# Changing a minibinder against a DUF2262 domain-containing protein

The target is a DUF2262 domain-containing protein from Methylobacteriaceae.

Target sequence: MGVWYTRMGPAGWVGQIDHVRVYLSDEEGEICRAQAAVAAAVTASLASLRDAASAYLDLFVDRGKACGRAQEPWWLDEVEFRDQTEEETVCYALHFSLHGDDGGLWTVGMRASADGHLPFRFERWQG

Starting binder sequence: MIKVEQNGMIFYVDEENYQKFISGEPTFKGKVPIDMSDFSEMLDLDIHIEYLDPDDPDKAHYKITSNDTMEQMAKTIENN

Predicted structure:
């Protein structure tokens, strides 16, 4: 069964894979086709992409220092395609939370290419 | 290389970039090891820190880009 997307208006489209929200751009009342194609690939490989992005985060982050719990998992909350597009490659962001790190939003930027999806950017926002 | 730890994040900078960091410059360069137990291979980083409140350095947005080759990134994923 595929992912159902609901239009939120010009702001975009939202779908859900298990507990993970997926946001796609709106192009004149339709889902952005290039993003939809990559989102289908993400849906098919979500666990492995989450794990790859989590390993990337762990290059930069000592979870024990960030949230006081060294064994706390990275919780994937959202896949965001809107405002992530580069001219030659569809990009998306994986948004994670870390329980115990109140107000922190952790983001891994991903490039989708013919050879696979790889992380290339890390962001942390403090609310 | 000088180890920087801030808000649970860890990266390494040379002396020039350390001076940029402590002076509050928003953009500088750093490195992170591909394997935390082995400093022989490191990712080059472009680091941007936007301080949202001059009176509270904990209120900051971090953007860190690893512009290394796909080969290095694939190796990082394989080793973890």
């Amino acid at each position: 069964m595929g992912v159902w997307y609901t239009r939120m208006g010009p702001a975009g489209w939202v779908g859900q894979i298990d507990h993970v929200r997926v946001y796609l751009s709106d192009e004149e009342g339709e889902i952005c086709r290039a993003q939809a194609a990559v989102a289908a690939a993400v849906t098919a490989s979500l666990a492995s992409l989450r794990d790859a992005a989590s390993a990337y985060l762990d290059l930069f982050v000592d979870r024990g220092k960030a949230c006081g719990r060294a064994q706390e998992p990275w919780w994937l909350d959202e896949v965001e395609f809107r405002d992530q597009t580069e001219e030659e490659t569809v990009c998306y962001a994986l948004h994670f939370s870390l329980h115990g790190d109140d107000g922190g939003l952790w983001t891994v930027g991903m490039r989708a290419s013919a050879d696979g999806h790889l992380p290339f950017r890390f962001e942390r926002w403090q609310g | 290389m000088i180890k920087v730890e801030q808000n649970g994040m860890i990266f390494y900078v040379d002396e020039e970039n350390y001076q940029k960091f402590i002076s509050g410059e928003p953009t500088f360069k750093g490195k992170v090891p591909i394997d935390m137990s082995d400093f022989s291979e490191m990712l080059d980083l472009d680091i941007h820190i936007e301080y949202l409140d001059p009176d509270d350095p904990d209120k900051a947005h971090y953007k860190i880009t690893s512009n290394d080759t796909m080969e290095q990134m694939a190796k990082t994923i394989e080793n973890n």

All structures and effects on binding described here are computed predictions, not measurements.

## Y62E

Consider Y62E, which is predicted to bind far more weakly than the starting design, our baseline. On binder strand 5, Y62 makes a backbone hydrogen bond with target R124 and rests against it. With glutamate, the binder has no reliable modelled placement. The aromatic ring probably offers more than an opposite charge would, and Y62 stays.

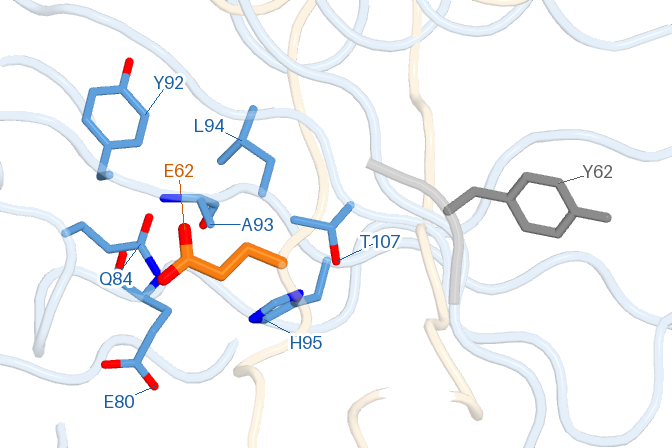
Y62E overlaid on the earlier design's pose, with the old side chain gray, the new one orange, and target residues including Y92, L94 and H95 blue. Each close-up shows one of several predicted models, with close polar atoms joined by dashes; the description keeps to bonds found in a majority of the models.

## I64F

The I64F mutant is expected to bind much more strongly than the baseline. On binder strand 5, both residues touch target F60 and F122 and share a backbone hydrogen bond with F122. Phenylalanine plausibly fills the space by these aromatic rings better, and binder M73 also gains contact with target L118. This becomes the baseline.

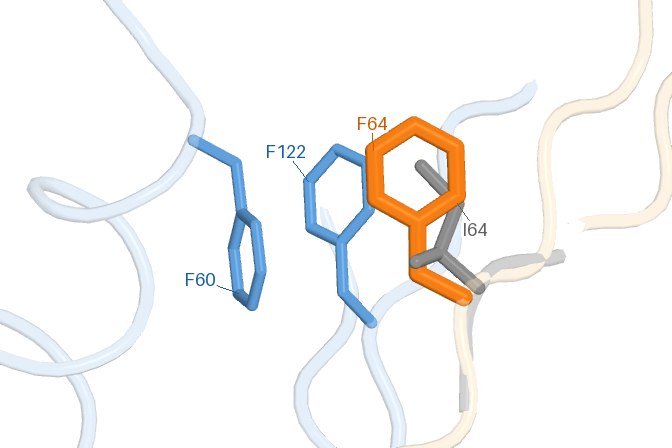
I64F beside target F60 and F122.

## T65E

T65E against the baseline gives a prediction of equivalent binding. Threonine on binder strand 5 only grazes target F120 and R121. Glutamate leans on R121 but approaches the negative charge of target E86, so gain and cost may cancel. T65 stays.

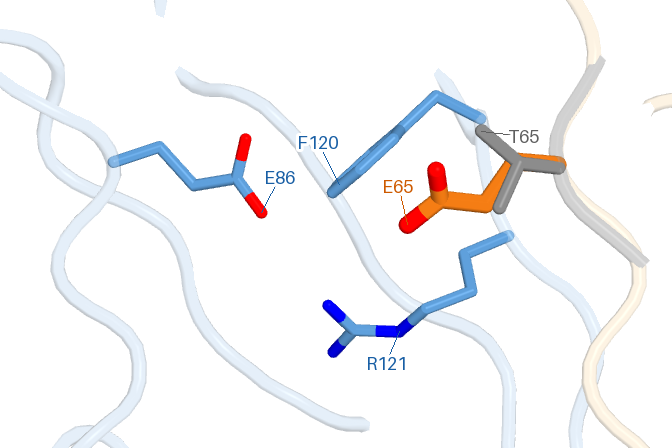
T65E with target E86, F120 and R121.

## G8M, H61N and S66F

Consider G8M, H61N and S66F, which together sharply weaken predicted binding. In a binder loop, M8 keeps the backbone bond to target D62 and adds contact with D101 and W106. On strand 5, N61 trades hydrogen bonds to target E123 and W125 for one to Q126, while F66 replaces bonds to target Y56 and F120 with packing against Y56, F60 and F122.

The binder shifts, and its M73 leaves target Y56 and L118. Lost hydrogen bonds may outweigh the added packing, but no single change can be blamed. None is kept.

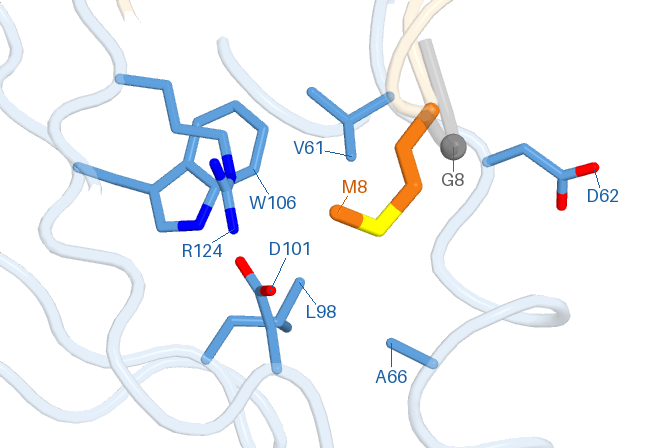
G8M among target residues including D62, D101 and W106.

## L43V, F64Y and I77F

The mutant with L43V, F64Y and I77F is expected to bind far more weakly than the baseline. Binder Y64 keeps target F122 but loses F60, perhaps because its hydroxyl suits this nonpolar spot poorly. Position 43 on binder strand 4 remains marginal, and 77 on helix 2 moves from target A52 to L59. The pose shifts, and binder I10 loses its backbone bond to target F60. The individual effects cannot be separated, and the baseline stands.

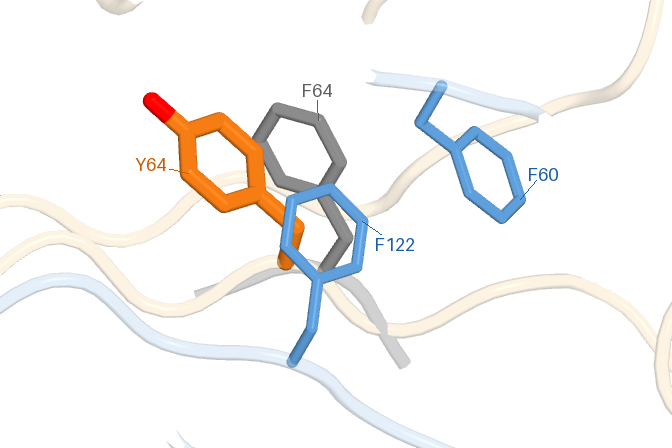
F64Y beside target F60 and F122.

## L43D

For L43D versus the baseline, the computed result is much weaker binding. Binder L43 only brushes target Y56, L59 and F60, and aspartate makes no lasting contact. Binder M73 also loses target L118 and P119. A charge beside this hydrophobic patch may unsettle the surrounding packing, so even a lightly touching residue can matter. L43 stays.

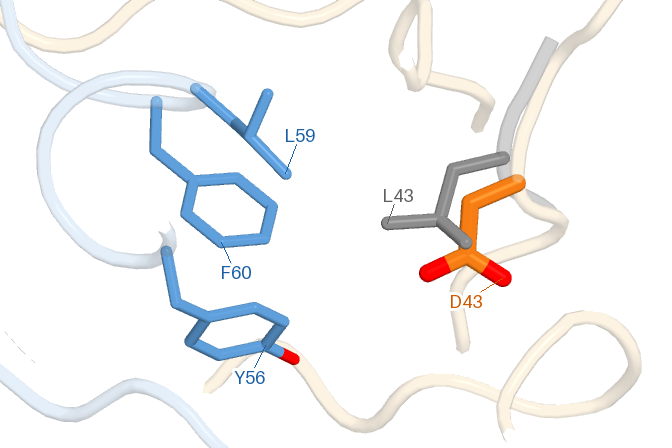
L43D with target Y56, L59 and F60.

## M9F, P33V and H61S

Take M9F, P33V and H61S, which together are predicted to weaken binding greatly. In the baseline, M9 on strand 2 sits against target W106, F122 and R124, P33 on strand 3 skims target L59, and H61 hydrogen bonds to target E123 and W125. The mutant cannot be placed with confidence, so its contacts offer no explanation. All three changes are dropped.

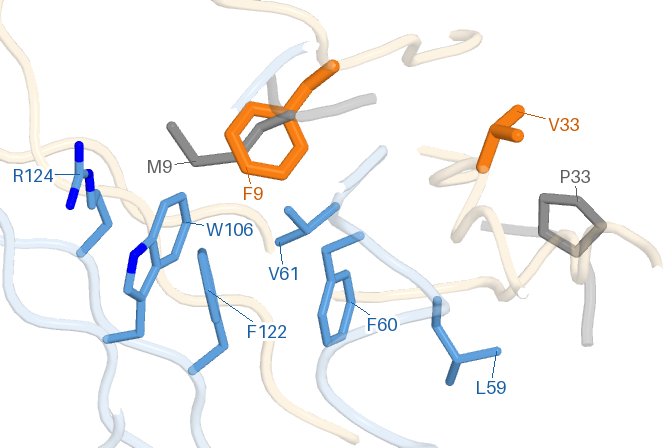
M9F and P33V overlaid on the earlier design's pose, with target residues including L59, W106, F122 and R124.

## M70W

The M70W mutant is expected to bind more weakly than the baseline. Methionine on binder helix 2 touches target L118, whereas tryptophan finds no stable partner, and binder Y62 loses its packing against target R124. The large, rigid ring may be hard to accommodate here. The change is not kept.

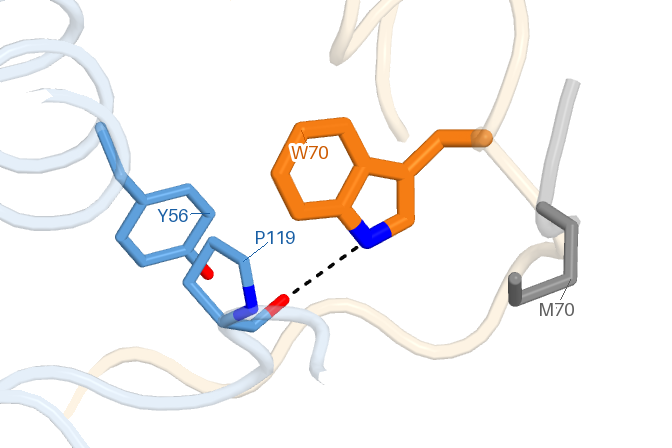
M70W, with the old binder overlaid on the new pose, near target Y56 and P119.

## M9I, K63E and M70P

Set against the baseline, M9I, K63E and M70P together give stronger predicted binding. Binder I9 retains methionine's contacts with target W106, F122 and R124. On strand 5, E63 forms a salt bridge with target R121 that lysine could not, though it lies near the like charge of target E123. Binder P70 only grazes target D115 and L118, and binder T65 gains a hydrogen bond to R121.

The salt bridge is a tempting explanation, but this mutant does not isolate it. All three changes enter the baseline.

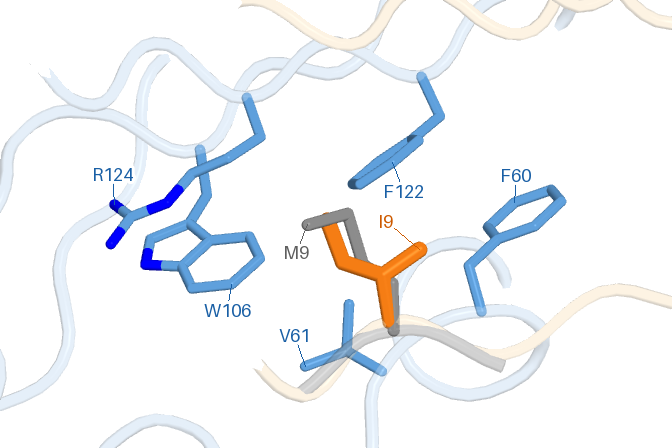
M9I among target residues including W106, F122 and R124.

## L43Y, M73V and N80L

Consider L43Y, M73V and N80L, which jointly lower predicted affinity. Binder Y43 and the terminal L80 turn glancing contacts into packing against target Y56 and A55, respectively. On helix 2, however, the shorter V73 keeps target P119 while losing Y56 and L118, and binder T76 loses target L59. The helix may give up more than is gained elsewhere. The baseline stands.

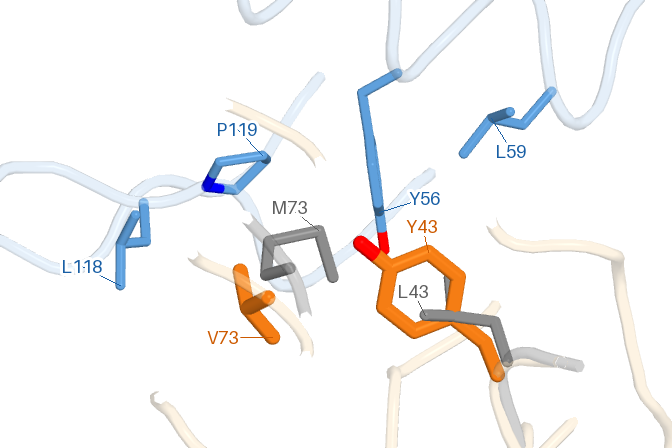
M73V and L43Y with target Y56, L59, L118 and P119.

## Y62F

The Y62F mutant is expected to bind on par with the baseline. Phenylalanine preserves the binder's backbone bond and packing with target R124. Alongside Y62E, this suggests that the ring matters and the hydroxyl is dispensable. Y62 stays.

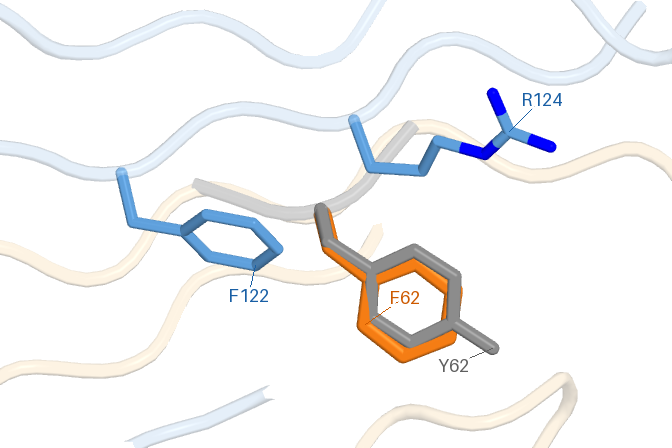
Y62F beside target F122 and R124.

## I9F, K59G and I77M

For I9F, K59G and I77M versus the baseline, the prediction is far weaker binding. Binder F9 adds target V61 to isoleucine's contacts, but loop residue G59 gives up target G127, and M77 loses target A52 and P119. Hydrogen bonds from binder A60 to target Q126 and binder S66 to target Y56 also disappear. Both mutants containing F9 fare badly, hinting at crowding, though neither tests it alone. None of these changes is kept.

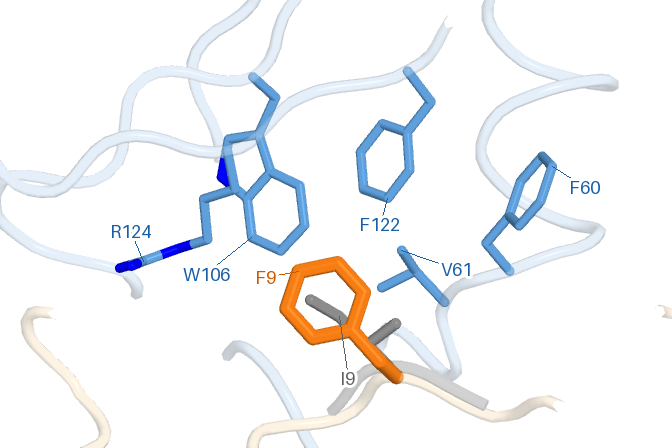
I9F among target residues including V61, W106, F122 and R124.

## E63S

Consider E63S, which leaves predicted binding about the same. Serine gives up the binder's salt bridge to target R121, but also removes a like charge beside target E123. These effects may offset each other, which cautions against crediting the earlier gain to that bridge. E63 stays.

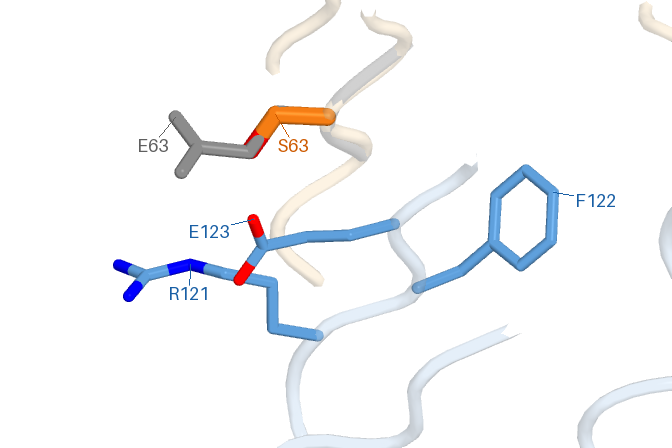
E63S with target R121, F122 and E123.

## Y62K

The Y62K mutant is expected to bind far more weakly than the baseline. Binder Y62 lies against target R124, whereas lysine leaves the complex without a dependable pose. Charge repulsion could contribute, but glutamate also does badly here and phenylalanine is tolerated, so loss of the ring is the likelier cause. Y62 stays.

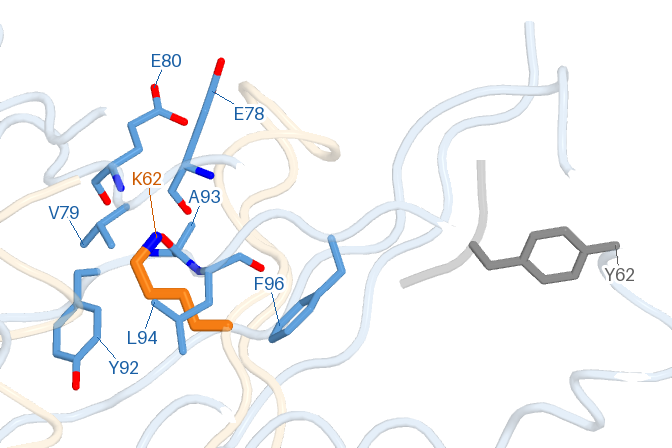
Y62K overlaid on the earlier design's pose, with target residues including E78, E80 and Y92.

## I10L

I10L against the baseline comes out equivalent in modelled binding. On binder strand 2, either residue makes a backbone hydrogen bond with target F60. A main-chain contact is presumably indifferent to such a conservative swap. I10 stays.

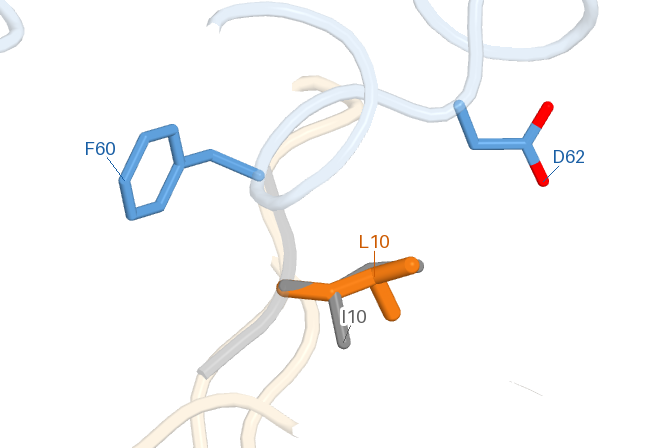
I10L beside target F60 and D62.

## E63W

Take E63W, which is predicted to weaken binding. Tryptophan still touches target R121 and E123 but forms no salt bridge, and hydrogen bonds from binder H61 to target E123 and binder T65 to target R121 are lost. Since serine is tolerated without the bridge, bulk that disturbs the neighbours is the more plausible cause. E63 stays.

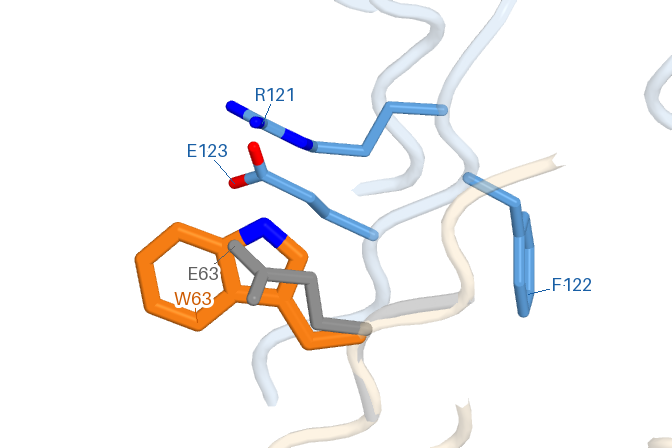
E63W with target R121, F122 and E123.

## N80H

The N80H mutant is expected to match the baseline in binding. At the binder's C-terminus, asparagine skims target A55 and L59, while histidine settles against both and D58. The added contact brings no clear benefit, possibly because a chain end is mobile. N80 stays.

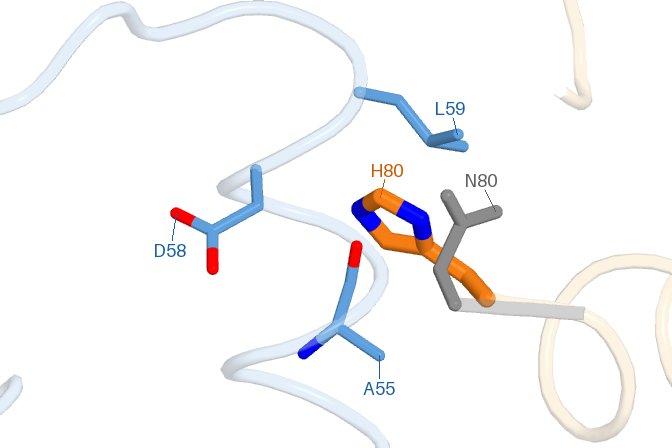
N80H with target A55, D58 and L59.

## E5I

For E5I versus the baseline, computed binding is about equal. On binder strand 1, glutamate forms a salt bridge with target K65 but sits near the negative target D62. Isoleucine keeps the packing against K65 and removes both attraction and repulsion, which may balance out. E5 stays.

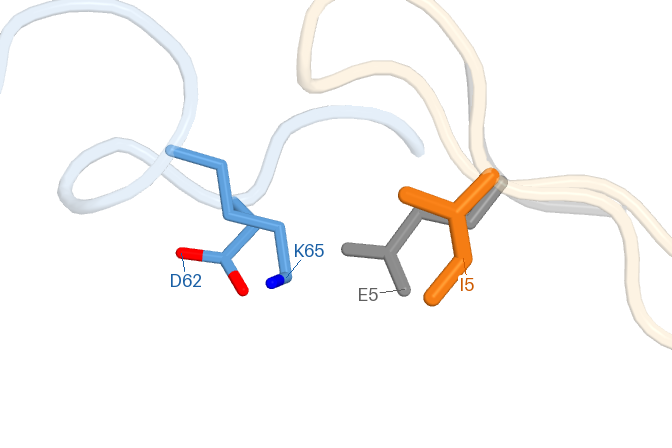
E5I beside target D62 and K65.

## T76I

Consider T76I, which improves predicted binding. Threonine on binder helix 2 touches target L59, and isoleucine reaches both L59 and A55. Binder P70 and M73 also gain packing against target L118 and A52, respectively, although binder S66 and I77 lose some. A nonpolar side chain probably suits this hydrophobic face of the target helix better than a hydroxyl does. The change is kept.

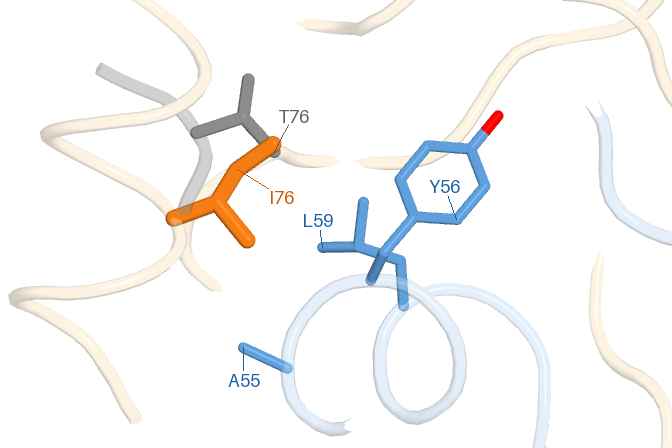
T76I with target A55, Y56 and L59.

## The resulting design

The best design carries M9I, K63E, F in place of I at position 64 (I64F), M70P and T76I, and is predicted to bind far more strongly than the start.

Final binder sequence: MIKVEQNGIIFYVDEENYQKFISGEPTFKGKVPIDMSDFSEMLDLDIHIEYLDPDDPDKAHYEFTSNDTPEQMAKIIENN

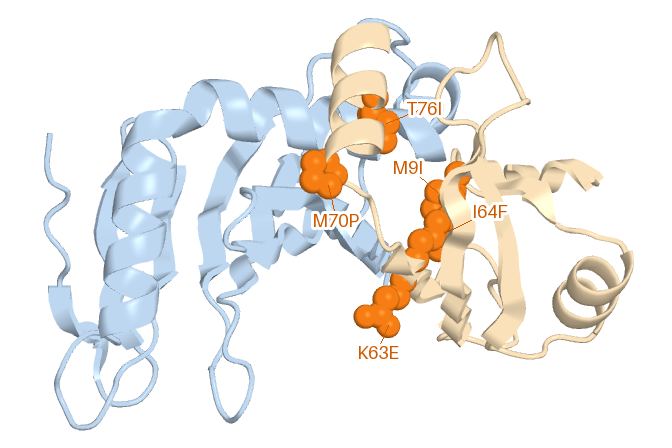
The final complex, with the target pale blue, the binder pale orange, and side chains that differ from the start as orange spheres.

## What this target wants from a binder

The predictions favor a binder whose strand 5 pairs, backbone to backbone, with target F120, F122, R124 and Q126, while binder G8 and I10 bond to the backbone of target D62 and F60. On that framework, they favor phenylalanine at binder position 64, against target F60 and F122, and tyrosine or phenylalanine at 62, against target R124.

Aliphatic side chains complete the packing: binder I76 against target A55 and L59 and, on the weaker evidence of combined changes, isoleucine or methionine at 9, methionine at 73 and isoleucine at 77. Binder H61 and S66 supply hydrogen bonds that seem worth preserving, though neither is changed alone.

The predictions disfavor a charge at binder position 62, aspartate at 43 and tryptophan at 63 or 70. Phenylalanine at 9 or 66 and tyrosine at 64 are suspect, but appear only in combinations. Binder positions 5, 10, 65 and 80 tolerate the single changes tried, and the salt bridges from 5 and 63 each appear dispensable. Overall, modelled binding benefits most clearly from well-fitting hydrophobic side chains that leave the backbone pairing intact.